# Designing a nanobody against a bacterial GNAT family acetyltransferase

The target is a bacterial GNAT family acetyltransferase: MYRADGDTSTVLGAFDAERLVGTVMVGHDGHRGWVYYLAVDDRMRGTGLGQRMMAAAEDWLRANGVVKVQLMVRSGNDLVLGFYEHLGYEDANVQVRSKWLIQPTN

The starting nanobody, numbered sequentially along its chain: QVQLQESGGGLVQPGGSLRLSCAASGDISGFSRMGWYRQSPGKQRELVATIYGGNIISHVYSVKGRFTISRENAKNAWYLQMNSLKPEDTGVYYCHALFYSGAESWGQGTQVTVSS

Here is the predicted structure of the unmutated complex.
Amino acid sequence: MYRADGDTSTVLGAFDAERLVGTVMVGHDGHRGWVYYLAVDDRMRGTGLGQRMMAAAEDWLRANGVVKVQLMVRSGNDLVLGFYEHLGYEDANVQVRSKWLIQPTN
Amino acid sequence: QVQLQESGGGLVQPGGSLRLSCAASGDISGFSRMGWYRQSPGKQRELVATIYGGNIISHVYSVKGRFTISRENAKNAWYLQMNSLKPEDTGVYYCHALFYSGAESWGQGTQVTVSS
């Protein structure tokens, strides 16, 4: 068994030759895995890259001992919700609440 | 089964560069992931960089910006370009292949020593 002496998060980058065409940020907080900021270049739409990037993020989490992964989708984004539902993600039936601890500058 | 052979290790001064190679022989059908790992003296083997499928990559934070994992599909070869080497990078470097079947293979390792 190999222990990663490592980061609680990483950014996976997908490349078409030298060009970065996709990114996903993935991490864990000692309890759950989280996926943030999945982005795929429009030219790669319909190629399955988003699905492959999510699979890689999930593999990274498994290698770090994480058994459940979560993510957040902006309200009303039914297309993105459909994408994640196709990958087996379910509605967690919770609402996210947030508070600024330091007020952002305008 | 797939056999992996590393090469390119050696002795280098701090700030120097090395390029490690991992050559695979045998059937790589169903290949899922290649990782470079290292084992420093007195420590457990740790992940350094990962490539999924051939084009989805990640590096651990301590080497990000200094090391680059890559794959040359035509030659069934994987590389770890290591720049700006530090003494803490010293160790035995292994390549590791994981297949969708759950099968895995390890190379024999190549020594990297960074010393002034």
């Amino acid at each position: 068994m190999y222990r990663a002496d490592g980061d609680t998060s990483t950014v996976l980058g997908a490349f078409d030759a030298e060009r970065l065409v996709g990114t996903v940020m993935v991490g864990h907080d000692g309890h759950r895995g989280w996926v943030y900021y999945l982005a795929v270049d429009d030219r790669m739409r319909g190629t399955g890259l988003g699905q492959r990037m999510m699979a890689a993020a999930e593999d990274w989490l498994r290698a770090n001992g994480v058994v459940k992964v979560q993510l957040m989708v902006r309200s009303g984004n039914d297309l993105v919700l459909g994408f994640y539902e196709h990958l087996g993600y379910e509605d967690a039936n919770v609402q996210v609440r947030s508070k600024w601890l330091i007020q952002p500058t305008n | 089964q797939v056999q992996l052979q590393e090469s390119g290790g050696g002795l280098v001064q701090p700030g120097g560069s090395l390029r490690l190679s991992c050559a695979a022989s045998g059937d790589i059908s169903g290949f899922s992931r290649m990782g470079w790992y290292r084992q420093s003296p007195g420590k457990q083997r740790e992940l350094v960089a990962t490539i999924y499928g051939g084009n989805i990559i990640s590096h651990v934070y301590s080497v990000k910006g200094r090391f680059t994992i890559s794959r040359e599909n035509a030659k069934n070869a994987w590389y770890l370009q290591m720049n700006s080497l530090k003494p803490e990078d010293t160790g035995v470097y292994y390549c590791h292949a994981l297949f969708y079947s759950g099968a895995e293979s390890w190379g024999q390792g190549t020594q990297v020593t960074v010393s002034s």

Every structure here is computed, and so is every judgment of whether binding rises, falls or holds; nothing is measured.

## The CDR2 contacts and the flanking CDR3

Flagging p.Ser58Thr as probably far looser than the parent sequence. The binder's Ser58, in CDR2, hydrogen-bonds to Thr10 on a target strand. Threonine keeps the hydroxyl and adds a methyl group, yet the variant has no reliable docked structure. The contacts don't explain so large a drop.

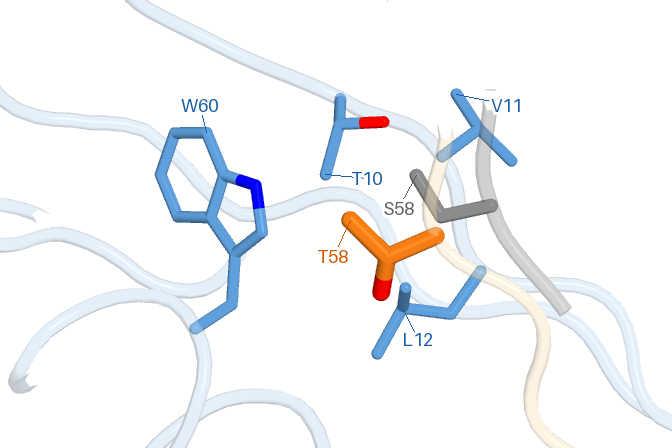
p.Ser58Thr overlaid on the parent's pose near target Thr10, Val11 and Leu12, with the old side chain gray, the new one orange and target residues blue. Each close-up shows one of several predicted models, with close polar atoms joined by dashes; the text follows the consensus of the predictions, so the two can differ.

Introduced into the binder, p.Ile57Gln gives a lower predicted affinity. Ile57 pairs its backbone with target Gly13 and rests its side chain on target Phe15. The glutamine variant cannot be placed with confidence, plausibly because a polar amide is a poor partner for that aromatic ring.

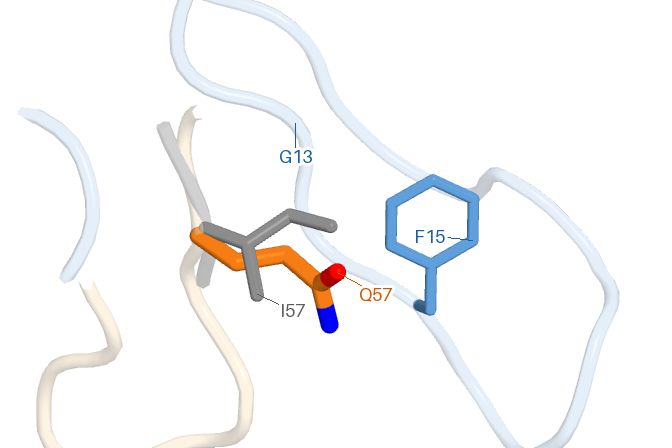
p.Ile57Gln beside target Gly13 and Phe15.

Computed for p.Leu98Phe: tighter binding to the target. Neither side chain at this CDR3 position keeps up a target contact, so the effect seems indirect. Elsewhere, the binder's framework Tyr37 now packs against target Tyr2, and its Arg45 and Leu47 form backbone hydrogen bonds with target Arg3. Phe98 joins the parent sequence.

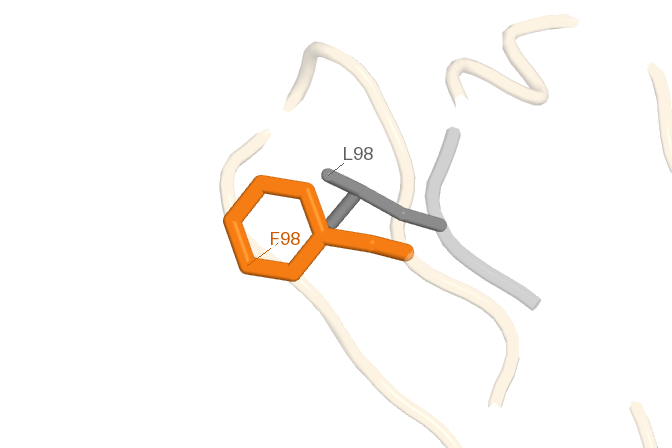
p.Leu98Phe, with no target residue near enough to be drawn.

With p.Tyr52Met, p.Ile57Tyr and p.His96Tyr in place, predicted binding is much weaker than for the parent sequence. The binder's Tyr52 lies against Ala56 and Asp59 on the target helix, Ile57 covers target Phe15, and His96 in CDR3 only grazes target Tyr2. No dependable complex emerges. Reshaping both CDR2 packing residues may be the cost, but the substitutions can't be judged separately.

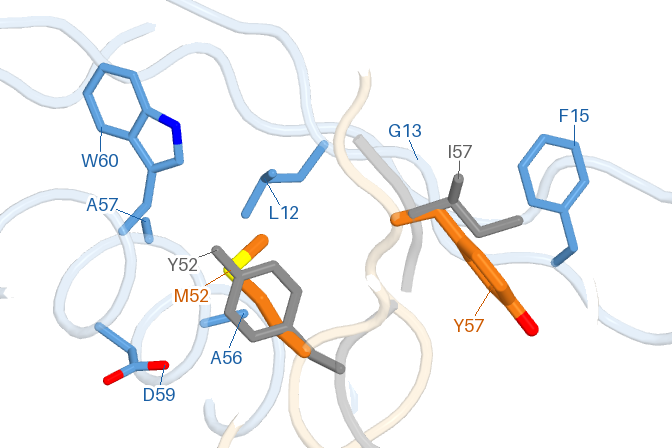
p.Ile57Tyr and p.Tyr52Met overlaid on the parent's pose, near target Phe15, Ala56 and Asp59.

Flagging p.Asn55Gly, p.Phe98Arg and p.Glu104Gln together as probably much looser than the parent sequence. The binder's Asn55 bonds to the backbone of target Phe15 through both main chain and side chain, and glycine can offer only the former. The variant also gives up the Phe98 ring and neutralizes CDR3 Glu104, which hydrogen-bonds to target Tyr2. Its docking is uncertain, and any of these could contribute.

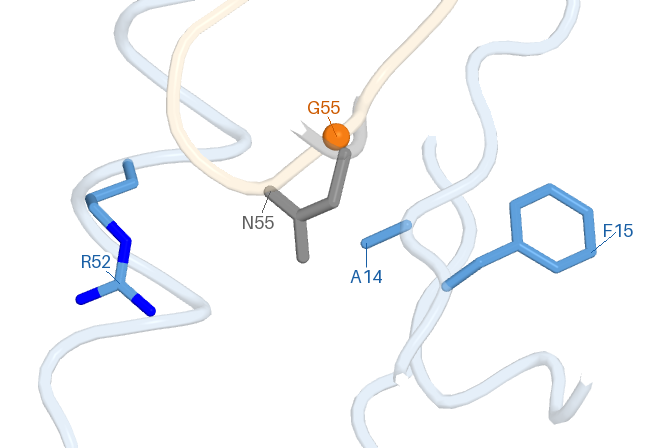
p.Asn55Gly near target Ala14, Phe15 and Arg52.

Introduced alone into the parent sequence that now carries Phe98, p.Ser58Thr gives a severely compromised predicted affinity. The serine's hydrogen bond to target Thr10 again gives way to an unsettled model, so Phe98 is not enough to accommodate the threonine.

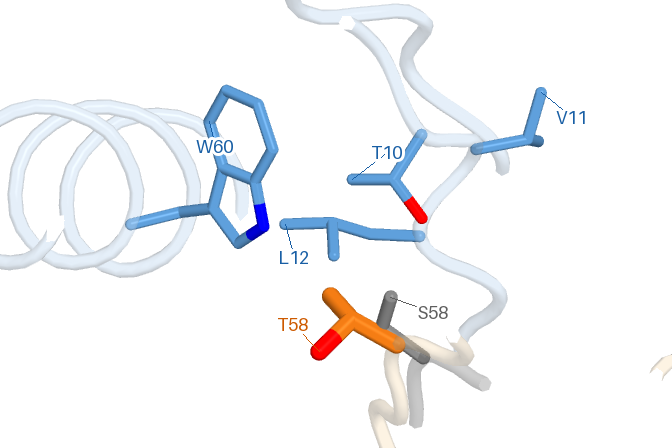
p.Ser58Thr superposed on the parent's pose, beside target Thr10, Val11, Leu12 and Trp60.

## CDR1 and CDR2 along the target helix and strand

Computed for p.Ser32Lys with p.Asn55His: far weaker binding to the target. The binder's Ser32, in CDR1, just brushes target Asp59, so a lysine could in principle supply a complementary charge. Histidine, however, may not reproduce the bond from the Asn55 amide to the backbone of target Phe15. With no trustworthy structure, neither idea can be checked.

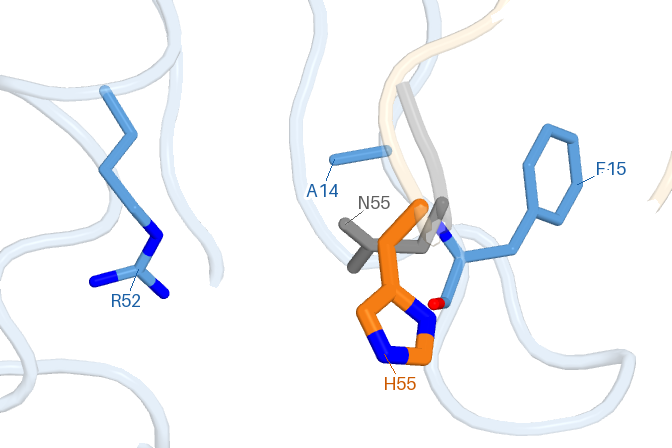
p.Asn55His next to target Ala14, Phe15 and Arg52.

With p.Ser32Lys and p.Ile57Glu in place, modelled binding is much weaker than for the parent sequence, and no clear binding mode is found. The lysine again replaces a marginal contact with target Asp59, while glutamate puts a charge where isoleucine covered target Phe15. Shielding a carboxylate from water is costly, which makes it a reasonable suspect, though it isn't tested alone.

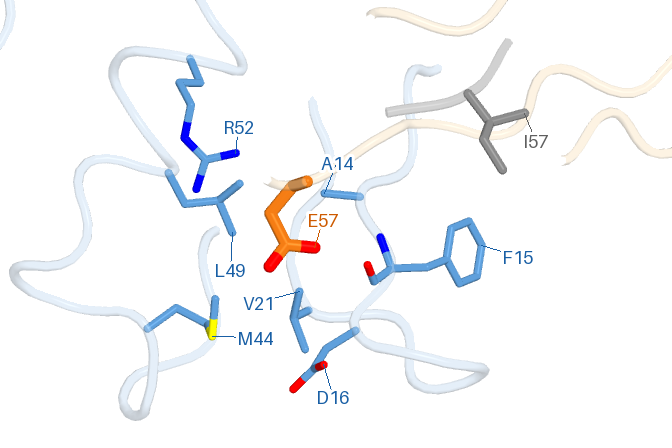
p.Ile57Glu overlaid on the parent's pose, with target Phe15, Asp16 and Arg52 among the residues drawn.

Flagging p.Ser32Leu plus p.Glu104Asp as probably far looser than the parent sequence. Leucine has nothing polar to offer target Asp59, and aspartate shortens the binder side chain that reaches target Tyr2. Either might matter, but the predicted complex is too uncertain to tell.

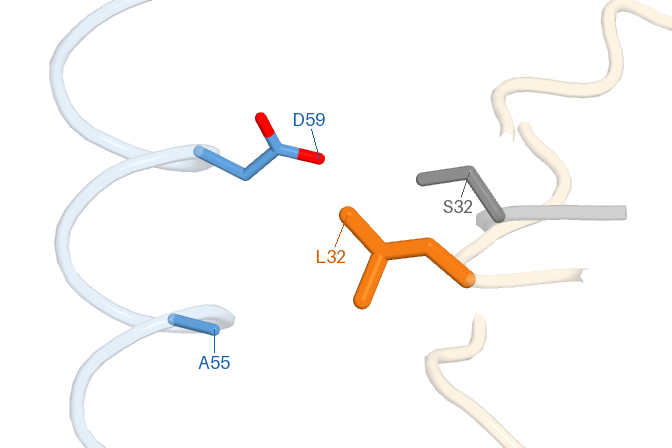
p.Ser32Leu near target Ala55 and Asp59.

Introduced together, p.Tyr52Glu, p.Ile56Val and p.Ile57Leu give a sharply reduced predicted affinity. The binder's Ile56 nestles between the target's strand (Leu12, Ala14) and helix (Arg52, Met53, Ala56), and valine would fill less of that space. Glutamate swaps the binder's Tyr52 ring for a negative charge beside target Asp59, while leucine changes the branching over target Phe15. The variant finds no convincing fit, and the blame can't be divided.

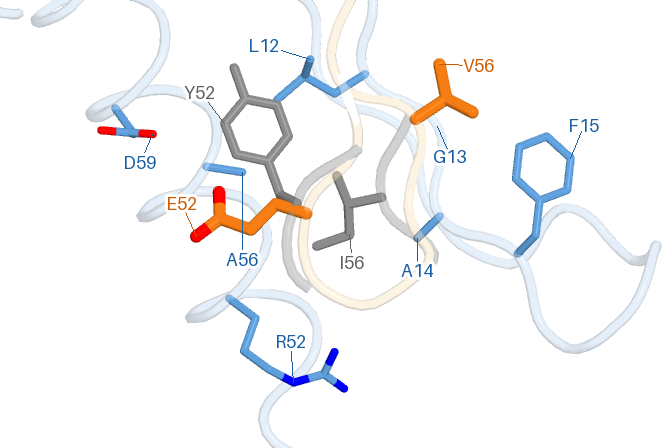
p.Tyr52Glu and p.Ile56Val superposed on the parent's pose, near target Leu12, Ala14, Arg52, Ala56 and Asp59.

Computed for p.Ser32His: weaker binding to the target. Where the binder's serine hardly reaches target Asp59, histidine makes a hydrogen bond to it, so the contacts alone don't account for the loss. An added hydrogen bond need not pay off, since both partners give up water to form it.

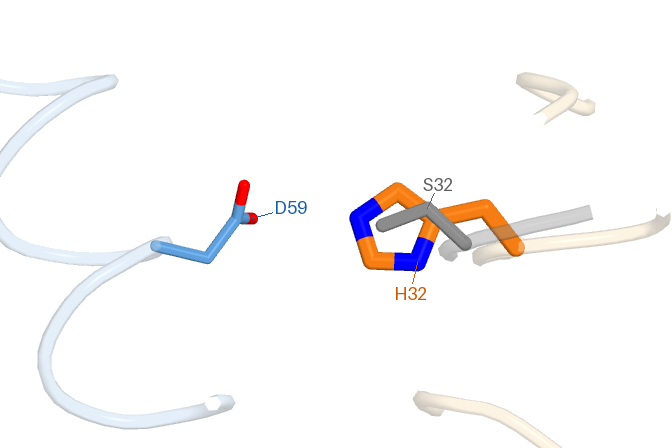
p.Ser32His beside target Asp59.

With p.Arg33Gly and p.Tyr52His in place, binding is predicted to be far weaker than for the parent sequence. The binder's Arg33, in CDR1, forms a salt bridge with target Asp59, which glycine cannot do. Histidine offers less surface than tyrosine to target Ala56 and Asp59. Both substitutions thin out the same patch of contact, which may be why the docking becomes unreliable.

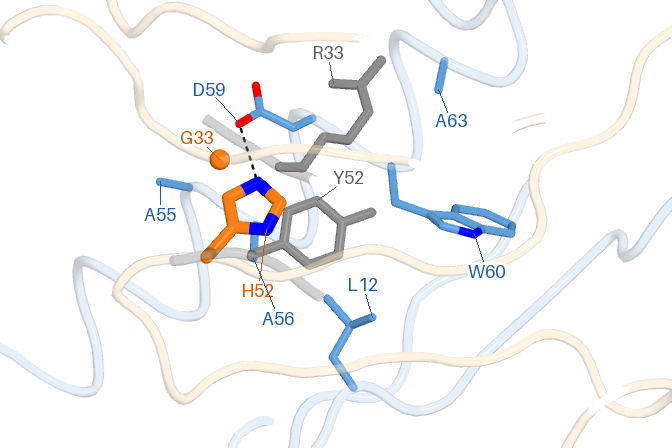
p.Tyr52His and p.Arg33Gly near target Ala56, Asp59, Trp60 and Ala63.

Flagging p.Arg33Tyr with p.Glu104Met as probably much looser than the parent sequence. Tyrosine is large but lacks the charge for the salt bridge to target Asp59, and methionine is a poor stand-in for the carboxylate bonded to target Tyr2. Both polar links are at stake, and no credible complex is modelled.

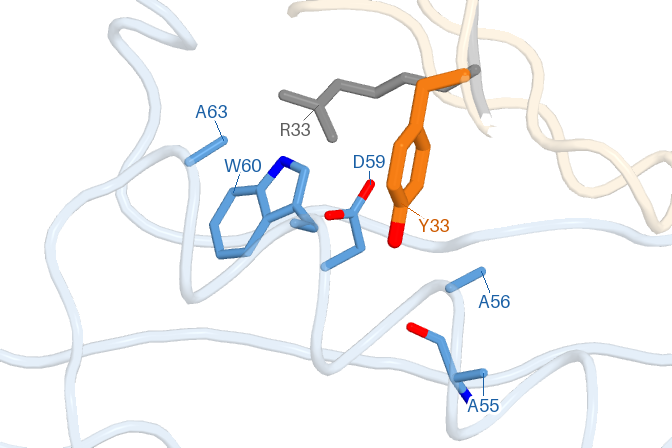
p.Arg33Tyr overlaid on the parent's pose, near target Ala56, Asp59 and Trp60.

Introduced as a pair, p.Arg33Met and p.Ile57Glu give a greatly compromised computed affinity, again without a settled structure. Methionine keeps some of arginine's reach toward target Asp59 but none of its charge, and glutamate is ill suited to target Phe15. The result fits a need for positive charge at binder position 33, although none of these variants changes it alone.

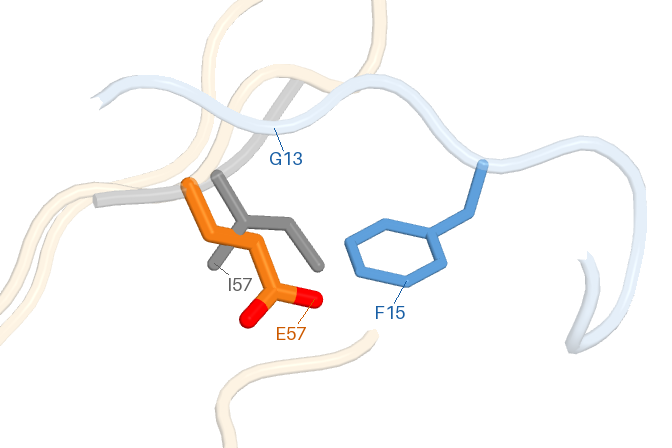
p.Ile57Glu superposed on the parent's pose, beside target Gly13 and Phe15.

## The strand edge and the surface around target Asp59

Computed for p.Ile57Pro: much weaker binding to the target. The binder's isoleucine pairs main chain to main chain with target Gly13, as neighboring strands do in a sheet. Proline has no backbone NH and restricts the chain's geometry, so it probably disrupts that pairing along with the packing on target Phe15. The model no longer docks convincingly.

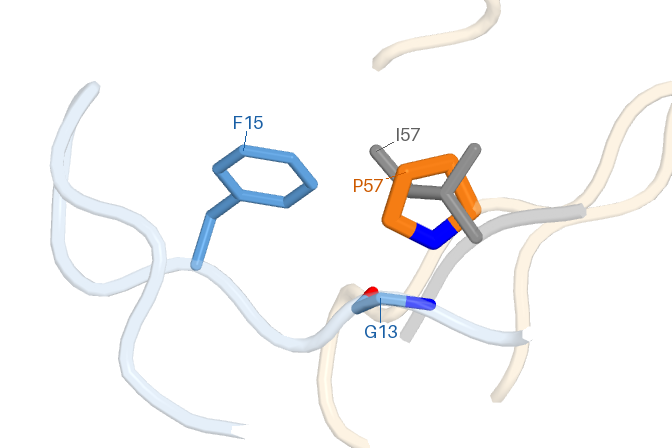
p.Ile57Pro overlaid on the parent's pose, next to target Gly13 and Phe15.

With p.Ser32Asn and p.Ser58Arg in place, expected binding is far weaker than for the parent sequence. Asparagine brings no charge to the glancing contact with target Asp59. Arginine puts a long, charged side chain where a small hydroxyl meets target Thr10. Crowding there is conceivable, but the placement is too doubtful to show it.

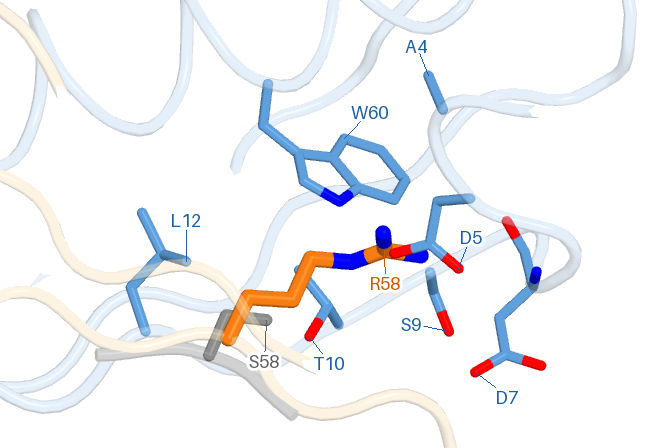
p.Ser58Arg superposed on the parent's pose, near target Asp5, Asp7, Thr10, Leu12 and Trp60.

Flagging p.Ser32Arg with p.Gly53Pro as probably tighter than the parent sequence. In place of serine's faint touch, the binder's Arg32 packs against target Asp59 and forms a salt bridge with it, despite the like charge of target Arg62 nearby. Binder position 53 has no lasting target contact before or after, though proline may stiffen CDR2. Either substitution could be responsible.

The predicted gain comes even though the binder's Arg45 stops packing on target Tyr2, and its Arg45 and Leu47 lose their backbone bonds to target Arg3. Arg32 and Pro53 are both carried forward.

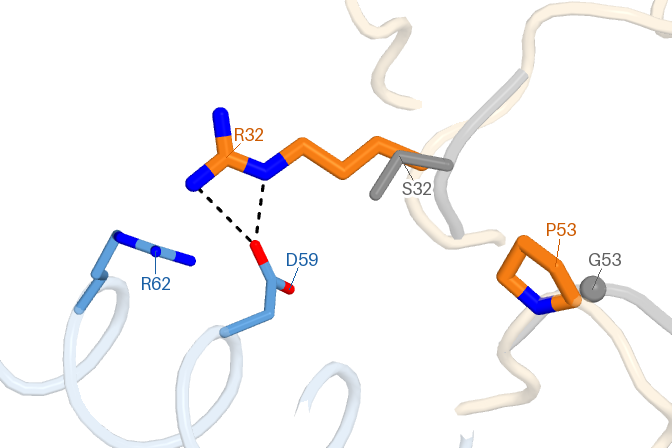
p.Ser32Arg and p.Gly53Pro, with target Asp59 and Arg62.

Introduced into this new parent sequence, p.Ser58Thr, p.Tyr100Arg and p.Ser101Asp give an improved predicted affinity. The binder's Thr58 keeps the hydrogen bond to target Thr10, adds one to the backbone of target Val11, and packs against target Thr10 and Leu12. Its Arg33 also gains packing on target Asp59. The two CDR3 positions make no persistent target contact with either old or new side chains.

All three substitutions are kept. Because p.Ser58Thr alone fared badly in both earlier backgrounds, its effect seems to depend on context, perhaps Arg32 and Pro53 or the CDR3 changes. It can't be given sole credit.

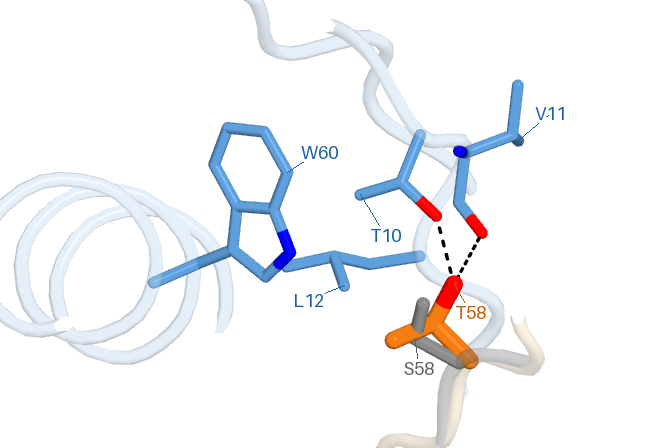
p.Ser58Thr beside target Thr10, Val11, Leu12 and Trp60.

Computed for p.Asn55Leu, p.Ile57Leu and p.Thr58Asp: far weaker binding to the target. Leucine at binder position 55 has no amide for the backbone of target Phe15, and leucine at 57 presents a different shape to that residue's ring. Aspartate trades the Thr58 hydroxyl and methyl for a charge near target Leu12. No reliable complex remains to separate these effects, and the parent sequence stands.

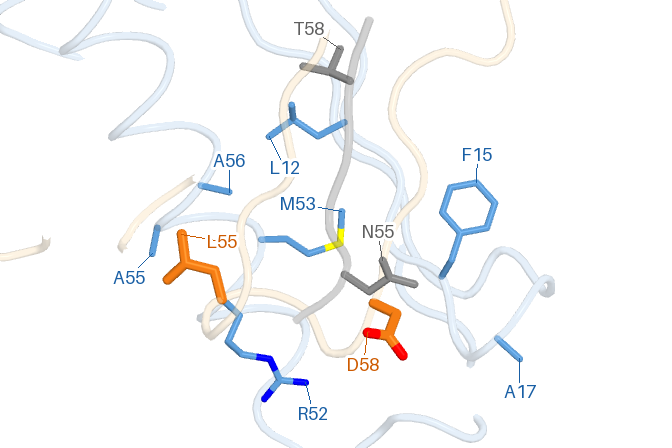
p.Asn55Leu and p.Thr58Asp overlaid on the parent's pose, with target Leu12, Phe15 and Arg52 among the residues drawn.

## The interface as a whole

The best design overall carries p.Ser32Arg, p.Gly53Pro, p.Ser58Thr, p.Leu98Phe, p.Tyr100Arg and p.Ser101Asp. It is predicted to bind far better than the starting nanobody, with a confidently modelled interface.

Its sequence is: QVQLQESGGGLVQPGGSLRLSCAASGDISGFRRMGWYRQSPGKQRELVATIYPGNIITHVYSVKGRFTISRENAKNAWYLQMNSLKPEDTGVYYCHAFFRDGAESWGQGTQVTVSS

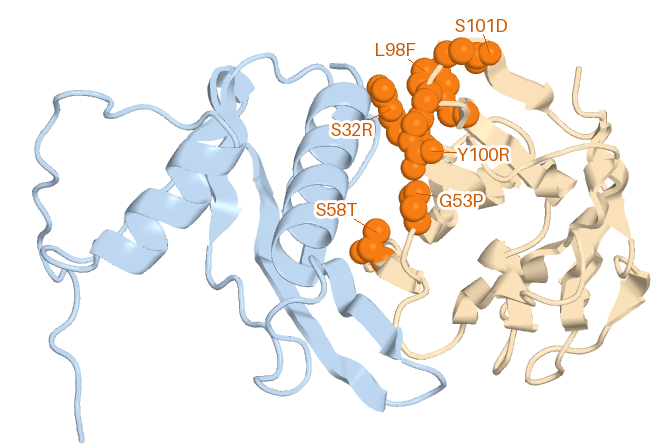
The whole final complex, with the target pale blue, the binder pale orange and side chains that differ from the start as orange spheres.

The predictions favor a binder whose CDR2 runs along the target strand from Thr10 to Phe15. On the binder, that means an Asn55 amide for the backbone of target Phe15, a branched hydrophobic Ile56 between strand and helix, and Ile57 pairing with target Gly13 while covering target Phe15. Position 58 favors a small hydroxyl side chain, with threonine suiting only the later background. Framework Tyr61 adds a hydrogen bond from its backbone to target Asp7.

At the helix, the models favor the binder's aromatic Tyr52 against target Ala56 and Asp59, with arginines at binder positions 32 and 33 salt-bridging that aspartate. Phe98 helps without steady contact, while Pro53, Arg100 and Asp101 are supported only as parts of combinations.

The clearest things to avoid are glutamine or proline at binder position 57 and histidine at 32, each predicted to weaken binding on its own. Losing the Arg33 charge, replacing Tyr52 or Asn55, or putting a charge at 57 or 58 also looks unfavorable, though that evidence comes only from variants with several substitutions.